# Nanobody swaps against a bacterial carrier domain

The target, a bacterial carrier domain-containing protein, offers the nanobody a surface of short helices and loops, with hydrophobic side chains amid polar and charged ones. The structures and binding effects described here, however plausible, are computed and have not been measured.

Target: MGHAGRVRATFLDLVQTSDAAPPPDPFVRDIVDILRRVSRLPIEPTLDSELLADLGFDSLQVLELVGEIEDHFKITVPPNDLARVRTVAQVAAEVRALVATPERRA

Starting nanobody: QVQLVESGGGSVQAGGSLRLSCAASGRTSSIVATAWFRQAPGKERENVAVIVSSNGRTYYAESVKGRFTISRDNAKNTVYLQMNSLKPEDTAVYYCAAIDPDNNENYLYDFFAYWGQGTQVTVSS

The predicted pose of the binder on its target:
């Protein structure tokens, strides 16, 4: 039983139960791979995972993550977005928006 | 403890250039990244540019991309903001800020633990 009013599936639950769940977001899948490469710890990210509080990233690792994301997705990340993202879901949403924005393609 | 001091602000006509400097002193080896922010009257403070200390990677707000360049002189512990093709909408107080990895905050922008006093840039039409 999850949060009040609604049960949220973890990212791992979504991947493991694909018959009943919507298809995985390709940006989430690639971002999870990058998170695992940057992390110094074995991690199991979910959409609700907070980079700092839940996944143990420090500020340097967040900047490394952003650089890896830019290189992988061929985008540039606005610095205000560096200040606002907190969860894996927010990172994925930002990446999706940037890929759709011609001015931000590298 | 890190101290940041901005300089180089002033008045300039539209189309002109200015170079801001942010000199750091104290425990400067702990700085992970340095940024410029600006705040125009009646507006929220916004991040303009960031430079990462370890690899020199840079990030720019869309409104300044192609016109502003952030750079670092490691020997002088100084970060610069070269501002070209200035527009009246660039008028603001510009602040230098720095990230310390020991800062225990839950939001990324709260990582900027150290701030300068600000320097006024005024661009007249």
């Amino acid at each position: 039983m999850g949060h009040a009013g609604r049960v949220r599936a973890t990212f791992l639950d979504l991947v493991q139960t694909s018959d009943a769940a919507p298809p995985p977001d390709p940006f989430v899948r690639d971002i999870v791979d990058i998170l695992r490469r940057v992390s110094r710890l074995p991690i199991e990210p979910t959409l609700d995972s907070e980079l700092l509080a839940d996944l143990g990233f420090d500020s340097l690792q967040v900047l490394e993550l952003v650089g890896e994301i830019e290189d992988h997705f061929k985008i540039t990340v606005p610095p205000n977005d560096l200040a606002r993202v907190r969860t894996v879901a927010q990172v994925a949403a930002e990446v999706r928006a940037l890929v759709a924005t011609p001015e931000r393609r590298a | 403890q890190v101290q940041l001091v901005e300089s180089g602000g002033g008045s300039v006509q539209a189309g002109g250039s200015l170079r801001l400097s942010c000199a750091a002193s104290g425990r400067t080896s702990s700085i992970v990244a340095t940024a410029w922010f600006r705040q125009a009257p009646g507006k929220e403070r916004e991040n303009v540019a960031v430079i990462v200390s370890s690899n020199g990677r840079t990030y720019y707000a869309e409104s300044v991309k192609g016109r502003f360049t952030i750079s670092r002189d490691n020997a002088k512990n100084t970060v610069y903001l070269q501002m070209n093709s200035l527009k009246p909408e660039d008028t603001a107080v510009y602040y230098c800020a720095a990230i310390d990895p020991d800062n225990n905050e839950n939001y990324l922008y709260d990582f900027f633990a150290y701030w300068g006093q600000g320097t006024q840039v005024t661009v007249s039409s």

Numbering runs sequentially along each chain and follows no antibody scheme. Every swap is in the binder, and each variant is compared with the parent sequence, the best design up to that point.

## L108Y

What does a tyrosine do at this CDR3 position?

Prediction: L108Y comes out far ahead and is carried forward. Like the leucine, the tyrosine rests against target L82, and binder V50 now meets target P79. The broader ring may seat the loop better on this hydrophobic patch.

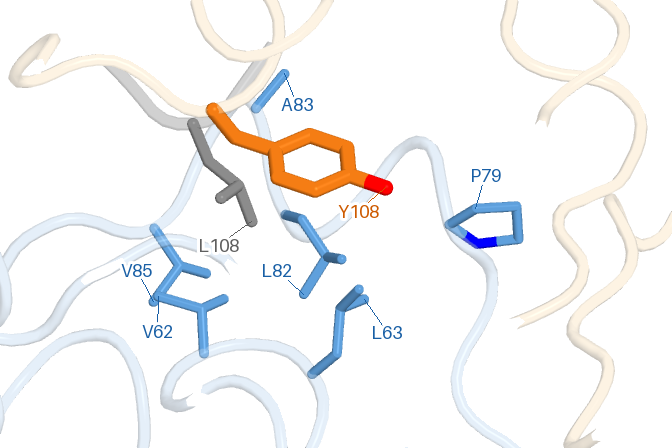
L108Y near target P79 and L82, with the old side chain gray, the new one orange and target residues blue. These views use one predicted model apiece and draw its polar contacts as dashes; the description keeps to bonds found in a majority of the models.

## V32F + R57L + Y59L + Y109G

How do swaps across all three CDRs fare?

Prediction: The variant falls far behind, with no reliable binding pose. In the parent sequence, binder R57 forms salt bridges with target E70 and D71, which leucine cannot make. That is a plausible cost, but the other swaps also alter contact residues.

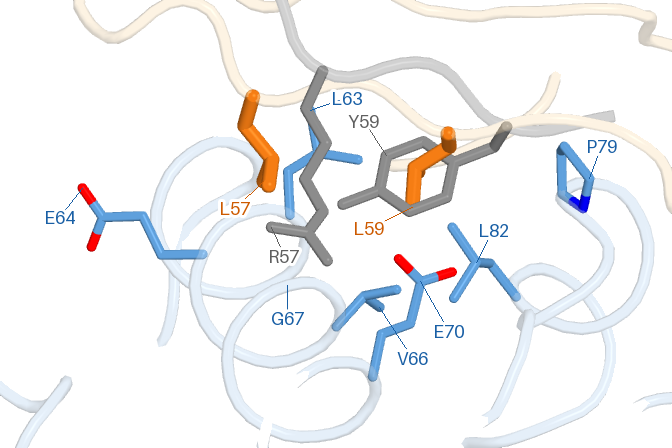
Y59L and R57L near target V66, G67 and E70.

## Y109F

Does this CDR3 tyrosine need its hydroxyl?

Prediction: Y109F comes out about level, and the parent sequence stays. The hydrogen bond to target N80 disappears, but the ring lies against target N80 and A83, so the hydroxyl seems dispensable.

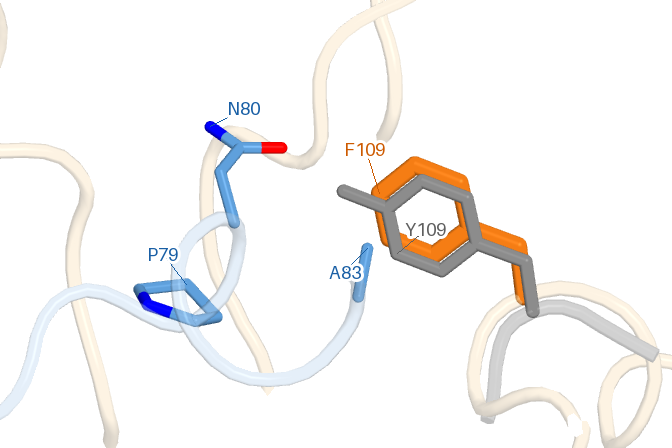
Y109F beside target N80 and A83.

## R57H + Y109F

What happens when a CDR2 histidine accompanies that phenylalanine?

Prediction: This pair lands far behind, without a dependable pose. Since Y109F alone made little difference, R57H is the likely cause. Histidine is shorter than arginine and mostly uncharged, a poor partner for target E70 and D71.

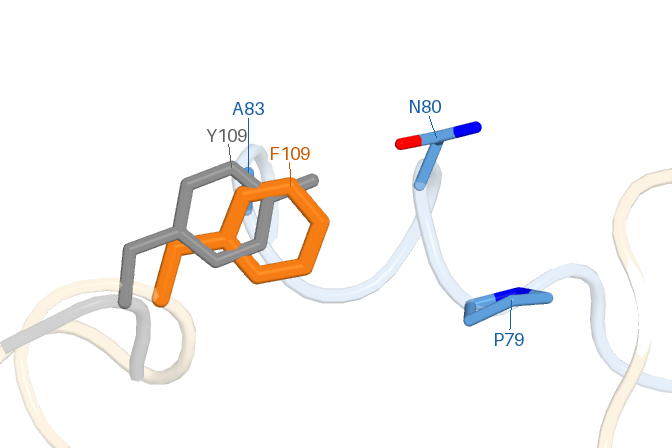
Y109F near target P79, N80 and A83.

## F111M

Can a flexible chain replace this CDR3 ring?

Prediction: F111M comes out behind. The phenylalanine covers target L52, S59 and V62, whereas methionine here keeps only S59. Losing the hydrophobic partners probably explains the drop.

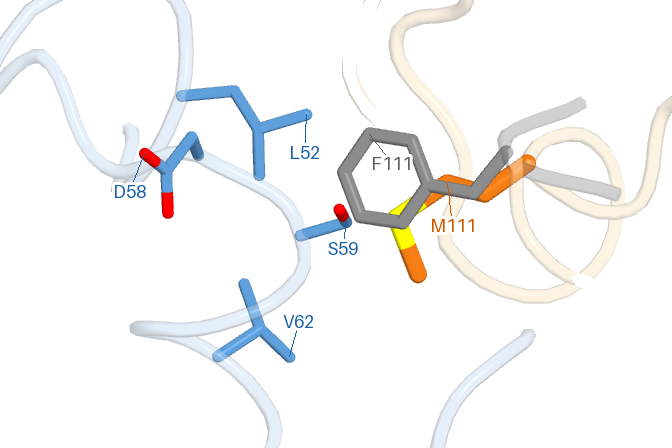
F111M near target L52, S59 and V62.

## Y59V + Y107N + Y109H + F111S

What if four aromatic side chains become smaller or more polar?

Prediction: The result is far behind, and no pose is convincing. The original rings touch target V66, P79, A83 and L52, among others. Too much packing surface may be gone, though no single swap can be blamed.

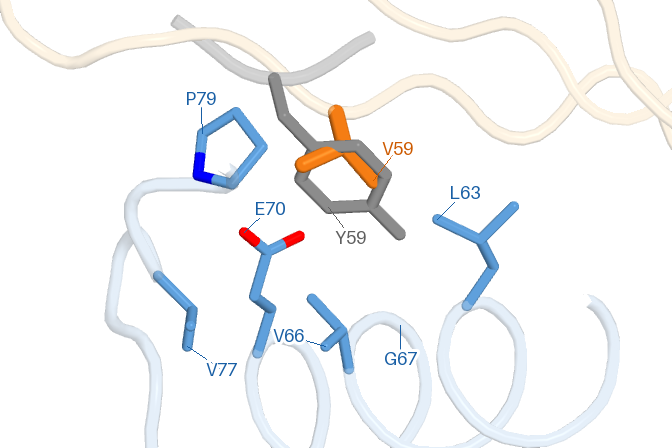
Y59V near target V66, E70 and P79.

## V52T + N106F + Y108L + F111W

How does redistributing bulk in CDR2 and CDR3 work out?

Prediction: It puts the variant far behind, with its placement uncertain. Y108L undoes the earlier gain at target L82, while V52T brings a hydroxyl to a position facing hydrophobic target L63. The separate effects are unresolved.

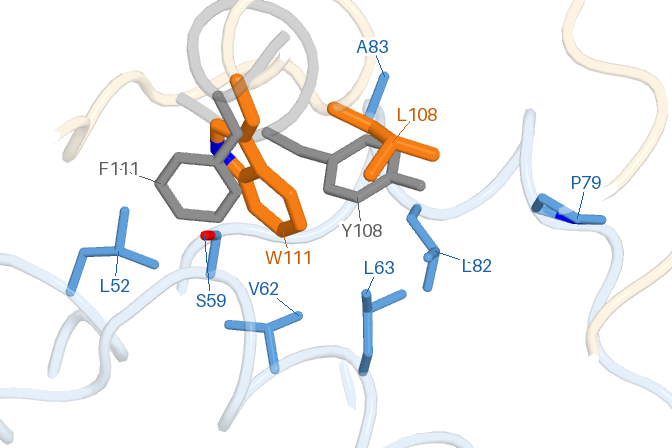
F111W and Y108L near target L52, V62 and L82.

## Y108M

Will methionine serve in place of tyrosine?

Prediction: Y108M finishes far behind. The side chain leaves target L82 for L52 and R86. Binder V50 loses target P79, and binder Y59 loses its hydrogen bonds to the backbone of target L63 and G67. This suggests that the ring helps position the whole nanobody.

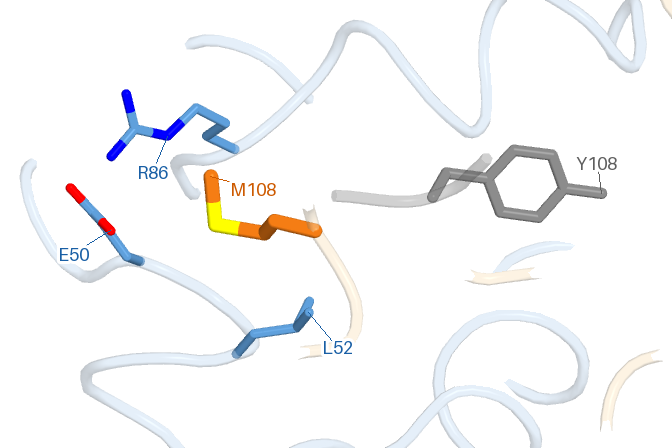
Y108M near target L52 and R86, with the old binder laid onto the new pose.

## V32F + Y107L + Y108L + Y109H

What follows from adding a CDR1 ring while replacing three CDR3 tyrosines?

Prediction: The combination trails far behind and has no trustworthy pose. In the parent sequence, binder V32 meets target L60, and the tyrosines cover target N80, L82 and A83. Returning to leucine at 108 probably contributes.

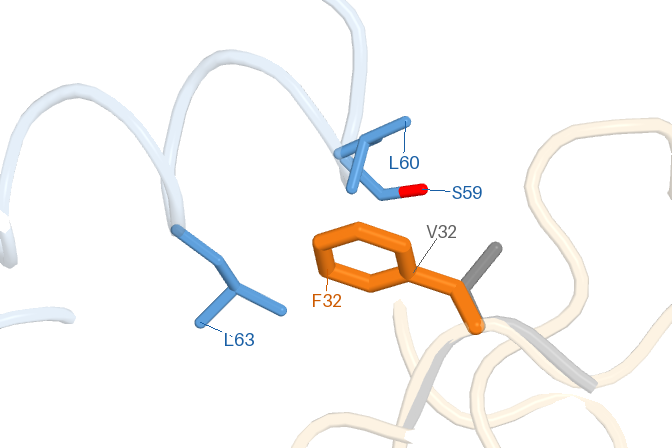
V32F near target L60 and L63, with the variant laid onto the earlier design's pose.

## F111S

Is a small polar residue enough here?

Prediction: F111S comes out behind. Serine only grazes target S59 and gives up L52 and V62, while binder V50 loses target P79. A new contact between binder Y59 and target L63 apparently cannot compensate.

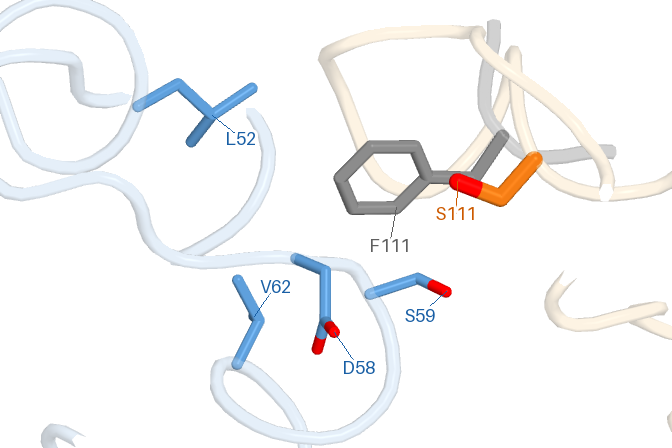
F111S near target L52, S59 and V62.

## Y59L + I99M + Y107F + F111M

How does this set of nonpolar replacements fare?

Prediction: It comes out ahead and becomes the parent sequence. Binder L59 keeps target V66 and P79, though it drops E70 and the tyrosine's backbone hydrogen bonds. Binder M99 settles against target S59 and L63, which isoleucine only brushed, and binder F107 adds target R86 to its contact with A83.

Binder M111 now reaches target L52, D58, S59 and V62. F111M alone fell behind, so its fit seems to depend on its neighbours. Closer hydrophobic packing may explain the gain, but this variant cannot apportion the credit.

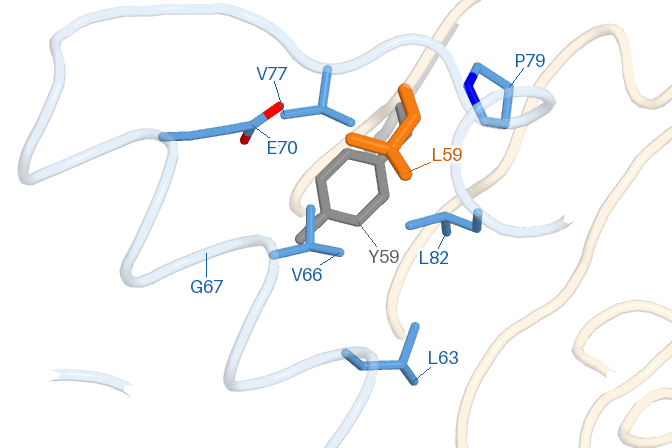
Y59L near target V66, E70 and P79.

## Y108L + M111L

Can leucines fill both CDR3 positions?

Prediction: They leave the variant far behind, with no settled pose. The swaps remove the ring lying on target L82 and A83 and shorten the chain spanning target L52 to V62. Y108L is suspect given the earlier results, but M111L may also matter.

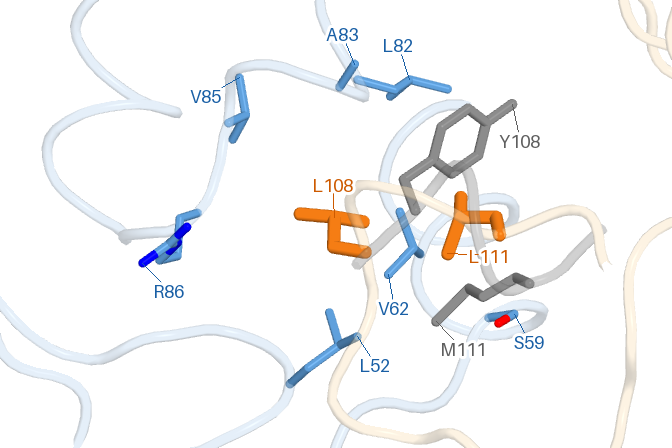
Y108L and M111L near target L52, V62 and L82.

## R57S + D100I + P101Q + F107L

What comes of pairing a CDR2 serine with three CDR3 swaps?

Prediction: The variant is far behind, and its pose is unreliable. Serine cannot form the salt bridges to target E70 and D71. Replacing binder D100 and P101 could also reshape the loop where its backbone hydrogen-bonds to target S59.

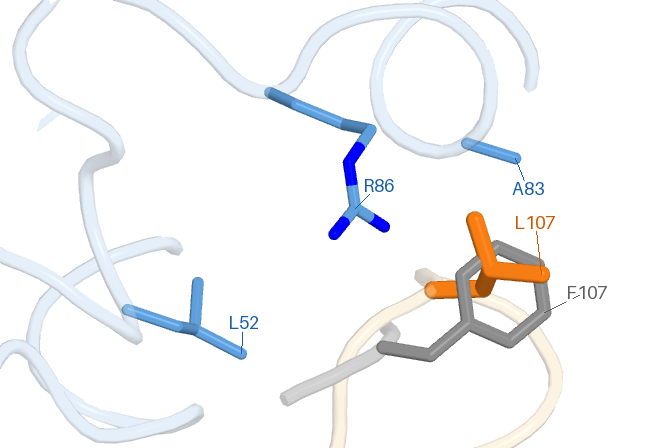
F107L near target A83 and R86.

## R57N + M99T

Do shorter, neutral polar side chains suit these positions?

Prediction: Together they come out far behind, lacking a credible pose. Asparagine offers no charge to target E70 and D71, and threonine has less reach toward target L63. Either loss could be responsible.

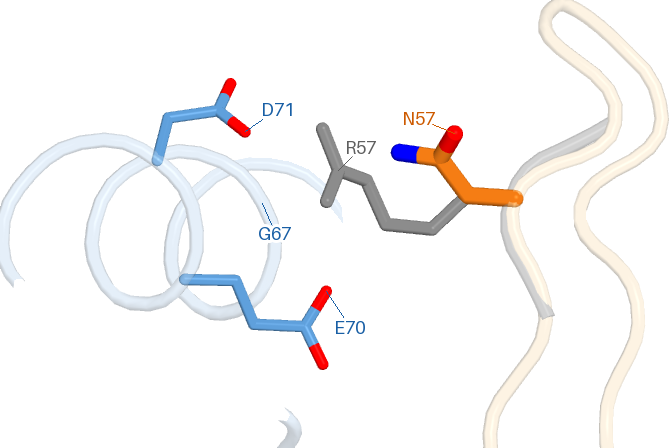
R57N near target E70 and D71, with the variant laid onto the earlier design's pose.

## L59Y

What does restoring the CDR2 tyrosine do?

Prediction: L59Y drops far behind. The tyrosine regains target E70 and a hydrogen bond to the backbone of target G67, but binder V32 loses target L63 and binder Y108 loses target A83. This single swap supports leucine in the current background, perhaps because it lets the rest of the interface sit closer.

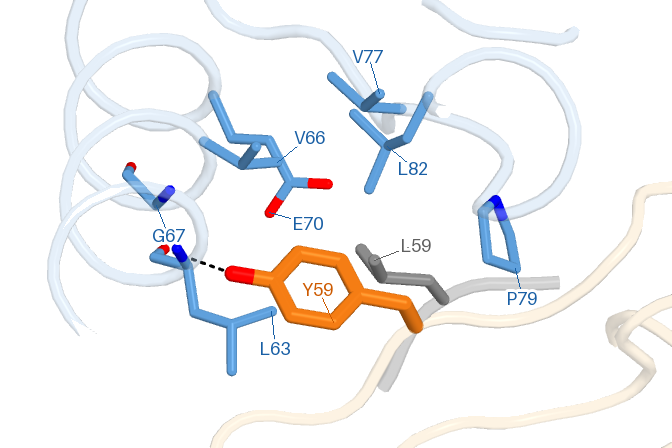
L59Y near target V66, G67 and E70.

## L59Y + N103S + N106F + F107Y

How does the same tyrosine fare alongside CDR3 swaps?

Prediction: This variant ends up far behind. Binder Y59 hydrogen-bonds to the backbone of target L63 and G67, and binder Y107 to target R86, yet binder V32 and V50 lose their hold on target L63 and P79. Binder S103 and F106 make little or no contact. Added hydrogen bonds again seem a poor trade for packing.

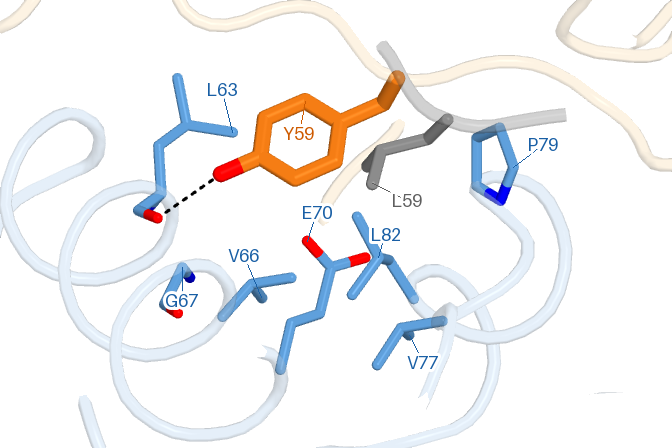
L59Y near target L63, G67 and P79.

## N106L

What does a hydrophobic residue do at the interface's edge?

Prediction: N106L comes out behind. Asparagine skims target L52, A53 and R86, while leucine finds no lasting partner. Binder V50, F107 and Y108 lose target P79, A83 and L82 respectively, suggesting an indirect effect through loop shape.

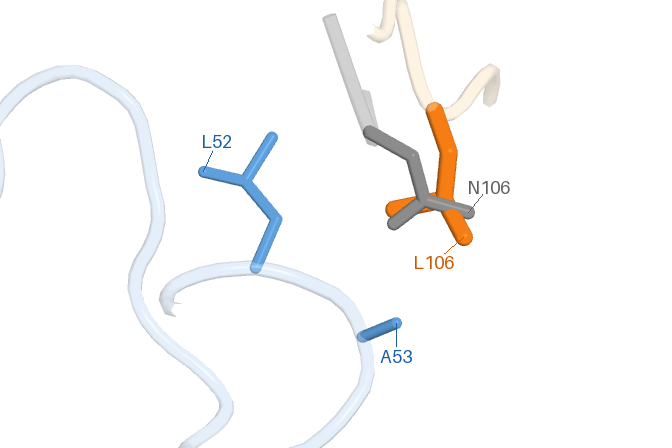
N106L near target L52 and A53.

## Y108W + D110G

What happens with a larger ring and a nearby glycine?

Prediction: The pair comes out ahead and is kept. Binder W108 retains target L82, trades A83 for V62 and L63, and hydrogen-bonds to the backbone of target P79. Binder N104 gains hydrogen bonds to target S59, and binder F107 shifts from target A83 toward L51, while binder M111 loses target L52.

Position 110 makes no steady contact before or after. Glycine may help the loop accommodate the tryptophan, but neither swap is tested alone.

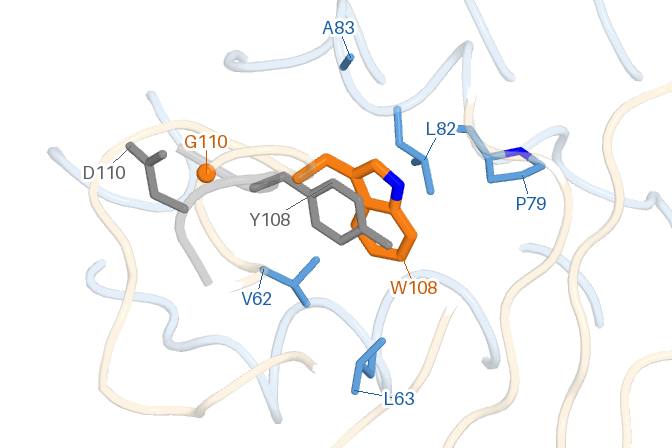
Y108W and D110G near target V62, L63, P79 and L82.

## The resulting design

The best design overall carries Y59L + I99M + Y107F + L108W + D110G + F111M. It comes out far ahead of the start in the prediction, with a confidently modelled interface.

Final nanobody: QVQLVESGGGSVQAGGSLRLSCAASGRTSSIVATAWFRQAPGKERENVAVIVSSNGRTLYAESVKGRFTISRDNAKNTVYLQMNSLKPEDTAVYYCAAMDPDNNENFWYGMFAYWGQGTQVTVSS

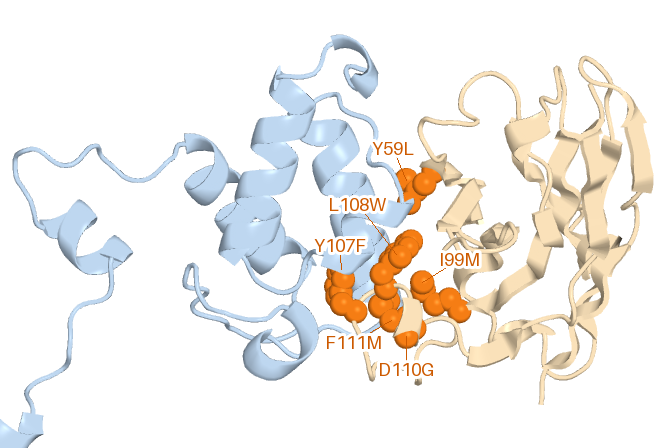
The final complex, with the target pale blue, the binder pale orange and side chains that differ from the start as orange spheres.

## What this target wants from a binder

The predictions favor broad coverage of the hydrophobic surface around target V62, L63, V66, P79 and L82. That calls for a large aromatic at binder 108 and, in the later background, leucine at 59. Binder F107, M99 and M111 extend the packing, though their individual benefits are unproven. Position 111 appears to need hydrophobic bulk, with the best choice depending on its neighbours. At 109, tyrosine and phenylalanine do about equally well.

At the rim, the predictions favor keeping binder R57 opposite target E70 and D71. Every variant replacing it loses a reliable pose, although each carries other swaps too. Binder E62 also pairs with target R104, a salt bridge no swap tests.

The choices to avoid are leucine or methionine at binder 108, serine at 111, leucine at 106, and hydrogen bonds gained at the expense of hydrophobic packing.